# Reading an antibody interface on a bacterial FAS1 domain

The target is a FAS1 domain-containing protein from Bacteria, and the binder is an antibody Fv made of a VH and a VL chain, each numbered sequentially from its own first residue.

Target sequence: MMAAGPDHGGTCPLSGACTAENLVAEVTAPTQSVVEIAVSNPDFSTLVAALKAADLVDALSGTGPFTVFAPTNEAFAKLPKGTLETLLKPENKAQLQQVLKFHVIPAKVLAADVVKLNGKESPKTLEGSTFKINVAGGKVSISAKTTANVVKTDIEGTNGVIHVLDTVILPGASSEGAGH

Starting binder: VH: DVQLQESGPSLVKPSQTLSLTCSVTGDSVSSDVWSWIRKFPGNRLEYMGYVDWNGRTYYNPSLKSRISITRDTSKNQYYLDLNSVTTEDTATYYCANRRLNYWGQGTLVTVSA VL: DIVLTQSPATLSVTPGNSVSLSCRASQSIRRNLHWYQQKSHESPRLLIKYASKLESGIPSRFSGSGSGTDFTLSINSVETEDFGMYFCQQSRKKPPTFGGGTKLEIK

Nobody has measured binding here: every structure and every outcome below comes from a structure prediction model.

## The second VH loop

Trial 1 makes the mutation R56D in VH. Arg56 sits in CDR-H2, where its side chain hydrogen-bonds to the backbone of the target's Lys108, packs against the target's Leu110 and forms a salt bridge with the target's Asp113. The R56D variant is thought to leave this binder far less able to bind the target, so the starting design remains the running best. In the model, Asp56 holds no steady contact with the target, and the whole binder shifts its position. The likely reason is charge: an acidic side chain now sits where a basic one paired with the target's Asp113, and two negative charges repel.

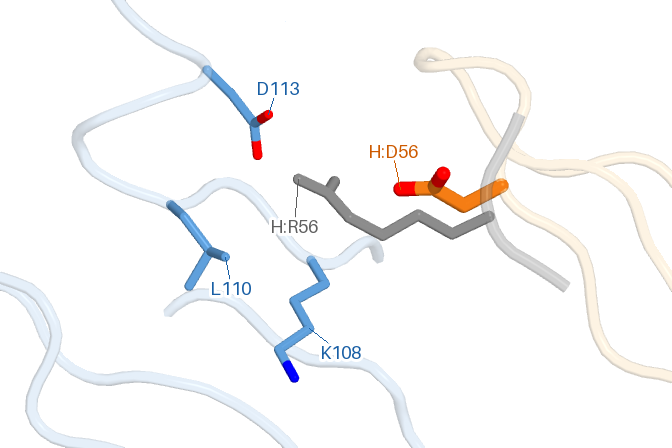
Close-up of VH R56D near the target's Lys108, Leu110 and Asp113, with the old side chain in gray, the new one in orange and the target's residues in blue. Throughout, dashed lines are the polar contacts of just the one model drawn; the discussion ignores those that don't recur across predictions.

Trial 2 makes two mutations in VH together, S31V in CDR-H1 and D52E in CDR-H2. Before the change, Ser31 only grazes the target's Lys124, and Asp52 has a similarly slight touch on the target's Lys108. Next to the running best, the variant with S31V and D52E is predicted to bind the target far worse, and neither mutation is kept. Yet the local contacts look richer: Val31 packs against Lys124, and the side chain of Glu52 hydrogen-bonds to the backbone of Lys108. On the other chain, VL Asn32 no longer packs against the target's Asp58. That loss seems too small to account for the drop, so the contacts leave the result largely unexplained, and the trial can't say which mutation matters more.

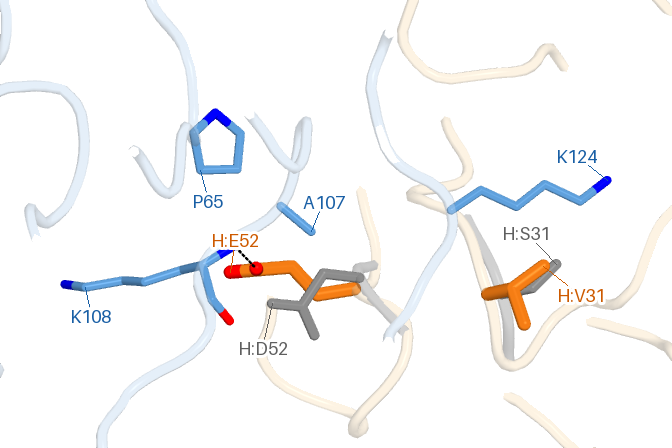
Close-up of VH S31V and D52E near the target's Pro65, Ala107, Lys108 and Lys124.

## Where the third loops meet the target

Trial 3 makes the mutation R98Q in VH. Arg98 is in CDR-H3, and its side chain hydrogen-bonds to the backbone of the target's Gly64, Pro65 and Pro106 while packing against Gly64, Phe66 and Pro106. Swap in R98Q and the binder is predicted to end up binding about as well as the running best, which stays as it was. Gln98 still hydrogen-bonds to the backbone of Gly64 and Pro106 and still packs against Pro106, but it gives up the rest. Arginine's contacts here are with backbone and uncharged residues, so its positive charge probably matters little, and a neutral polar side chain can do much of the same work.

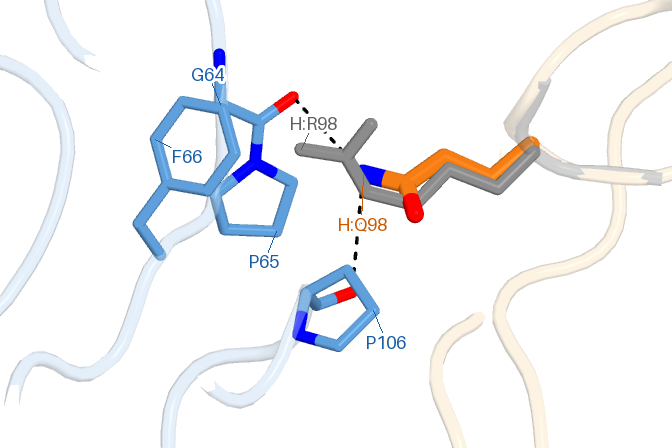
Close-up of VH R98Q near the target's Gly64, Pro65, Phe66 and Pro106.

Trial 4 makes R98Q in VH again, this time together with P96L in VL. Arg98 has the contacts just described, while VL Pro96, in CDR-L3, has no steady contact with the target. The variant with R98Q and P96L is thought to leave this binder better able to bind the target, and both mutations carry forward into a new running best. Leu96 now packs against the target's Thr63, whereas Gln98 only brushes Gly64, Pro65 and Pro106. Elsewhere, the side chain of VL Lys53 gains a hydrogen bond to the backbone of the target's Asp55, while VH Trp53 stops packing against Ala107 and VL Asn32 stops packing against Asp58. The nonpolar surface that leucine adds is a plausible source of the gain, since R98Q alone is predicted to be neutral. P96L is never tried alone, though, so the credit belongs to the pair.

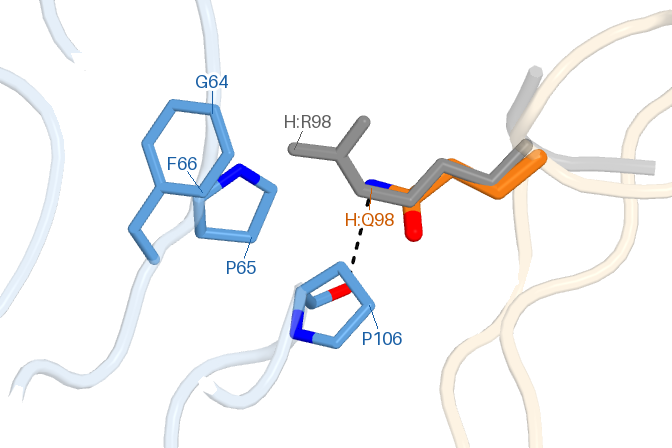
Close-up of VH R98Q, from the variant that also carries VL P96L, near the target's Gly64, Pro65, Phe66 and Pro106.

## Back to VH position 56, and a VL neighbor of Thr63

Trial 5 makes the mutation R56F in VH. In the new running best, Arg56 still hydrogen-bonds through its side chain to the backbone of Lys108 and still forms its salt bridge with Asp113. Next to the running best, the R56F variant is predicted to bind the target far worse, and it is dropped. The model can't place Phe56 against the target with any confidence, so there are no new contacts to read. Phenylalanine has neither the charge to pair with Asp113 nor a polar group to hydrogen-bond with Lys108, which probably explains much of the loss.

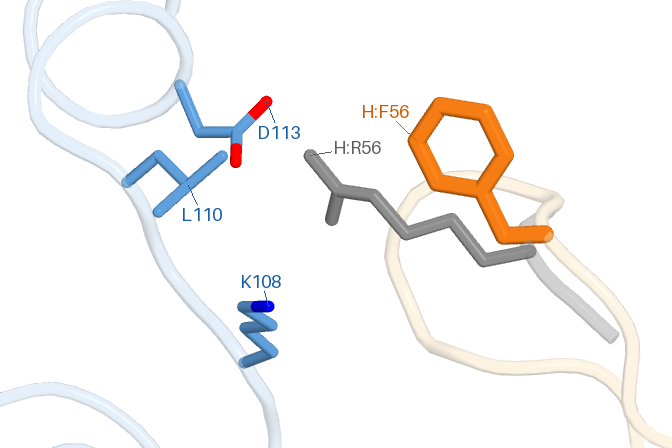
Close-up of VH R56F near the target's Lys108, Leu110 and Asp113.

Trial 6 makes the mutation S91D in VL. Ser91 lies in CDR-L3, where its backbone and the backbone of the target's Thr63 are hydrogen-bonded to each other. Swap in S91D and the binder is predicted to end up binding about as well as the running best, so the mutation isn't carried forward. Asp91 keeps the backbone pairing, and its backbone makes a further hydrogen bond to Thr63. VL Arg31 also picks up a salt bridge with the target's Asp58. Because the main link runs through the backbone, the identity of the side chain probably counts for little here.

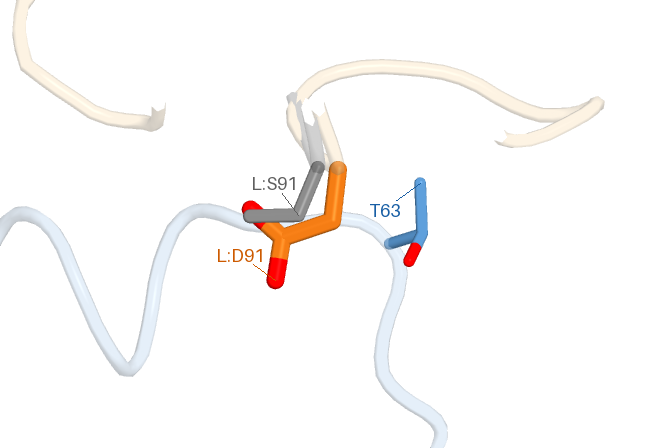
Close-up of VL S91D near the target's Thr63.

Trial 7 makes the mutation R56Y in VH. The arginine it replaces has the same hydrogen bond to the Lys108 backbone and the same salt bridge with Asp113. The R56Y variant is thought to leave this binder far less able to bind the target, and the running best stands. Tyr56 finds no steady contact, and the binder shifts on the target's surface. VL Arg31 gains a salt bridge with Asp58, but that evidently doesn't make up the difference. Tyrosine does have a polar hydroxyl, so the missing positive charge opposite Asp113 is the likelier problem.

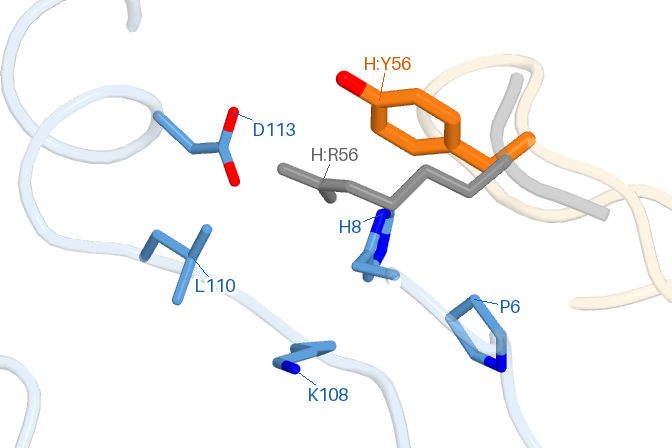
Close-up of VH R56Y near the target's Pro6, His8, Lys108, Leu110 and Asp113.

## The first VL loop at Asp58

Trial 8 makes the mutation R30F in VL. Arg30 is in CDR-L1, where it forms a salt bridge with the target's Asp58 and packs against the target's Ser61. Next to the running best, the R30F variant is predicted to bind the target worse, and arginine stays. Phe30 makes only slight contact with Asp58 and none of note with Ser61. An uncharged ring can't replace a salt bridge to an acidic residue, which is the probable cause.

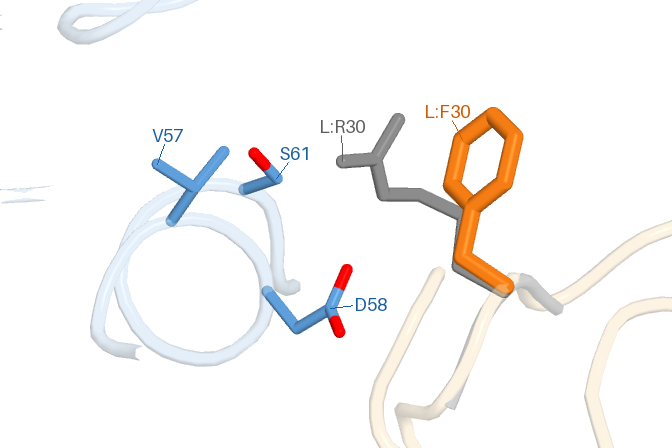
Close-up of VL R30F near the target's Val57, Asp58 and Ser61.

Trial 9 makes the mutation R30Y in VL, at the same arginine with the same salt bridge to Asp58 and the same packing on Ser61. Swap in R30Y and the binder is predicted to end up weaker than the running best, which doesn't change. Tyr30 also has just a passing contact with Asp58. The neighboring VL Arg31 now forms a salt bridge with Asp58, yet the predicted loss remains. Tyrosine adds a hydroxyl to the ring but no positive charge, so charge again looks like the missing ingredient.

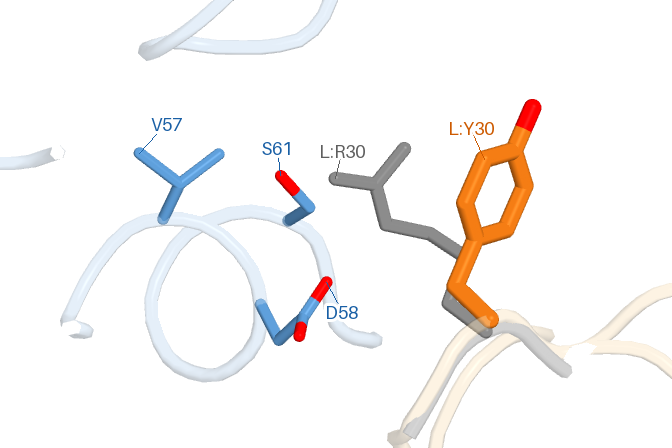
Close-up of VL R30Y near the target's Val57, Asp58 and Ser61.

## The first VH loop at Lys124

Trial 10 makes the mutation D32Y in VH. Asp32 is in CDR-H1 and has no steady contact with the target. The D32Y variant is thought to leave this binder better able to bind the target, and the mutation joins the running best. Tyr32 packs against the target's Pro106 and Lys124. Around it, VH Ser31 now packs against Lys124, VH Val33 against Pro65, and VH Trp53 against Ala107. A broad aromatic side chain can cover proline and the carbon chain of lysine in a way that a small acidic one can't, which probably accounts for the improvement.

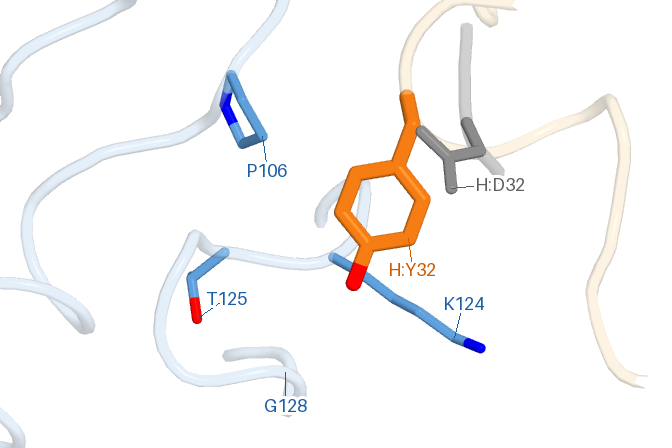
Close-up of VH D32Y near the target's Pro106, Lys124, Thr125 and Gly128.

Trial 11 makes two mutations together, D27F in VH and K94L in VL. VH Asp27, in CDR-H1, forms a salt bridge with the target's Lys124, and VL Lys94, in CDR-L3, packs against the target's Thr63. Next to the running best, the variant with D27F and K94L is predicted to bind the target far worse, and both mutations are discarded. The model doesn't settle on a reliable placement for either new residue. Losing the negative charge that pairs with Lys124 may contribute, but nothing here separates the effect of D27F from that of K94L.

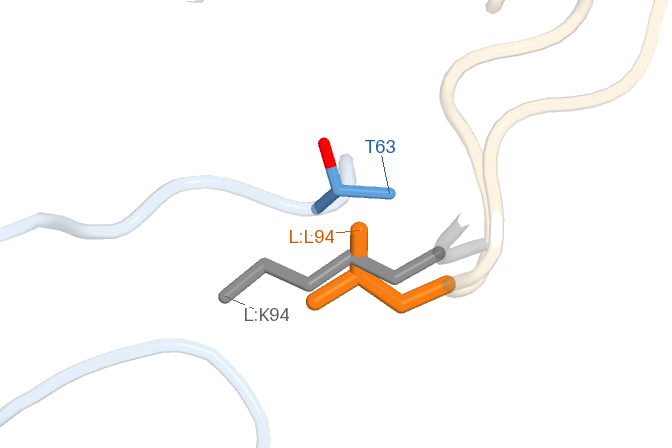
Close-up of VL K94L, from the variant that also carries VH D27F, near the target's Thr63.

## Both chains around the edges of the site

Trial 12 makes the mutation N32L in VL. Asn32 sits in CDR-L1, and its side chain hydrogen-bonds to the backbone of the target's Asp58. Swap in N32L and the binder is predicted to end up stronger than the running best, so leucine is carried forward. Leu32 gives up that hydrogen bond and packs against the target's Ser61 and Gly62 instead. Over on the other chain, the side chain of VH Ser31 gains a hydrogen bond to the backbone of Lys124. Leucine's larger nonpolar surface seems to be worth more here than asparagine's polar contact.

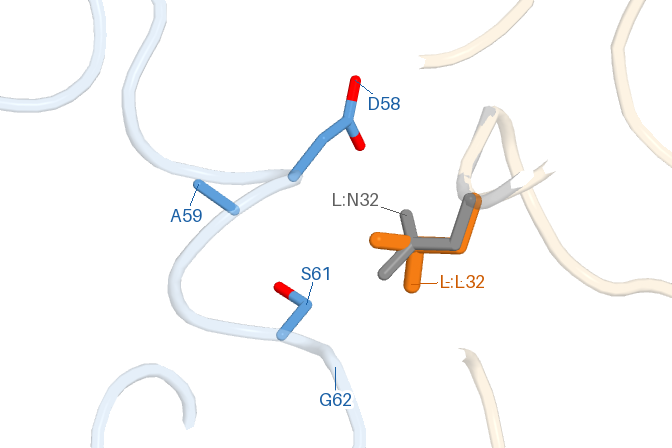
Close-up of VL N32L near the target's Asp58, Ala59, Ser61 and Gly62.

Trial 13 makes the mutation R56K in VH. In the current running best, Arg56 hydrogen-bonds to the backbone of Lys108, packs against Leu110 and forms its salt bridge with Asp113. The R56K variant is thought to leave this binder less able to bind the target, and arginine is retained. Lys56 barely reaches Asp113, and VH Ser31 loses its hydrogen bond to the Lys124 backbone. Lysine keeps the positive charge but lacks arginine's wider, flatter polar head group, so charge alone is probably not enough.

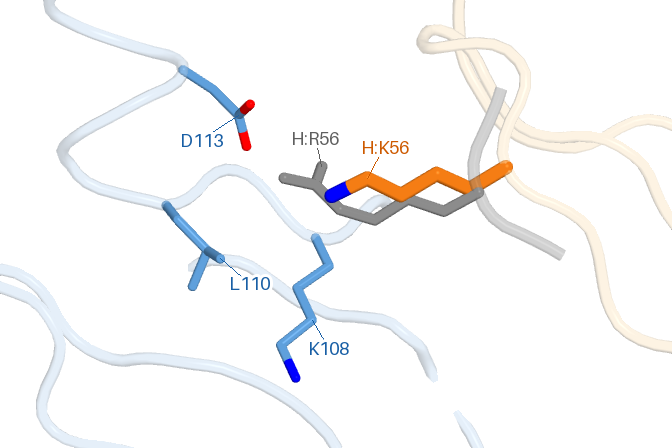
Close-up of VH R56K near the target's Lys108, Leu110 and Asp113.

Trial 14 makes the mutation Y32S in VH, at the tyrosine that packs against Pro106 and Lys124. Next to the running best, the Y32S variant is predicted to bind the target worse, and tyrosine stays. Ser32 has no steady contact. VH Ser31 loses both its packing and its hydrogen bond at Lys124, while VH Val33 trades Pro65 for Ala107. Serine is probably too small to cover the surface that tyrosine does.

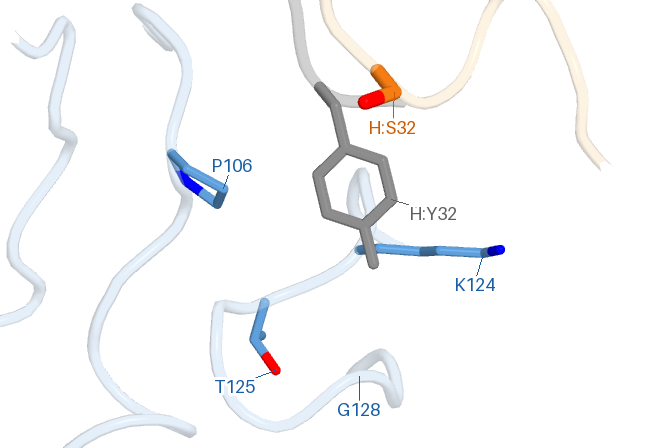
Close-up of VH Y32S near the target's Pro106, Lys124, Thr125 and Gly128.

Trial 15 makes the mutation Y50W in VL. Tyr50, in CDR-L2, packs against the target's Ala59. Swap in Y50W and the binder is predicted to end up weaker than the running best, and the mutation is not kept. Trp50 still packs against Ala59, so the listed contacts don't explain the drop. Tryptophan's extra bulk may fit less comfortably, but that is only a guess.

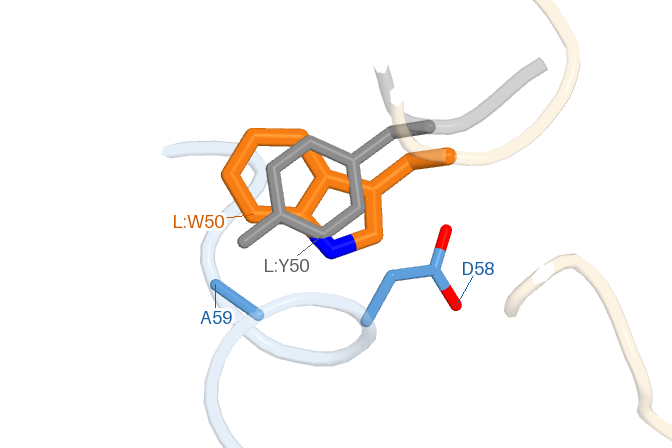
Close-up of VL Y50W near the target's Asp58 and Ala59.

The best design overall is therefore the one reached in trial 12, carrying R98Q and D32Y in VH and P96L and N32L in VL. It is predicted to bind far better than the starting design.

Final binder: VH: DVQLQESGPSLVKPSQTLSLTCSVTGDSVSSYVWSWIRKFPGNRLEYMGYVDWNGRTYYNPSLKSRISITRDTSKNQYYLDLNSVTTEDTATYYCANQRLNYWGQGTLVTVSA VL: DIVLTQSPATLSVTPGNSVSLSCRASQSIRRLLHWYQQKSHESPRLLIKYASKLESGIPSRFSGSGSGTDFTLSINSVETEDFGMYFCQQSRKKPLTFGGGTKLEIK

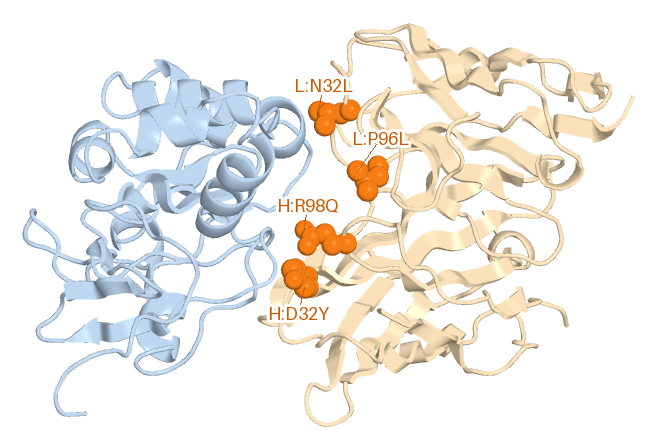
The whole final complex, with the target in pale blue, the binder in pale orange and the side chains that differ from the start shown as orange spheres.

## What this target wants from a binder

The predictions most clearly favor arginine at VH position 56, facing the target's Asp113 and the backbone of Lys108. Aspartate, phenylalanine, tyrosine and lysine are all predicted to be worse there, so the advice is to keep both the positive charge and arginine's particular shape. VL position 30 also favors arginine, opposite the target's Asp58; the aromatic replacements tried there both lose ground.

At VH position 32, a large aromatic side chain is favored over aspartate or serine, because it can cover Pro106 and Lys124. At VL position 32, leucine is favored over asparagine, near Ser61 and Gly62. Leucine at VL position 96, against Thr63, looks promising too, but it was only tested alongside VH R98Q. VH position 98 itself appears to tolerate glutamine in place of arginine, and VL position 91 accepts serine or aspartate about equally.

Some positions call for caution. Tyrosine is preferred to tryptophan at VL position 50, for reasons the contacts don't show. Replacing VH Asp27 and VL Lys94 together is predicted to be costly, as is changing VH Ser31 and Asp52 together, though neither pair reveals which residue is responsible. VH Trp53 packs against Ala107, Val109, Leu117 and Pro123 in the final model, which suggests an important role, but no trial tests it.

The broad lesson is to match arginine to the target's acidic residues, to place aromatic or nonpolar side chains where they gain packing, and to avoid trading away a charge pair for a ring. A new contact is not proof of a better binder, either: in trial 2 the local contacts improve while the predicted binding falls sharply.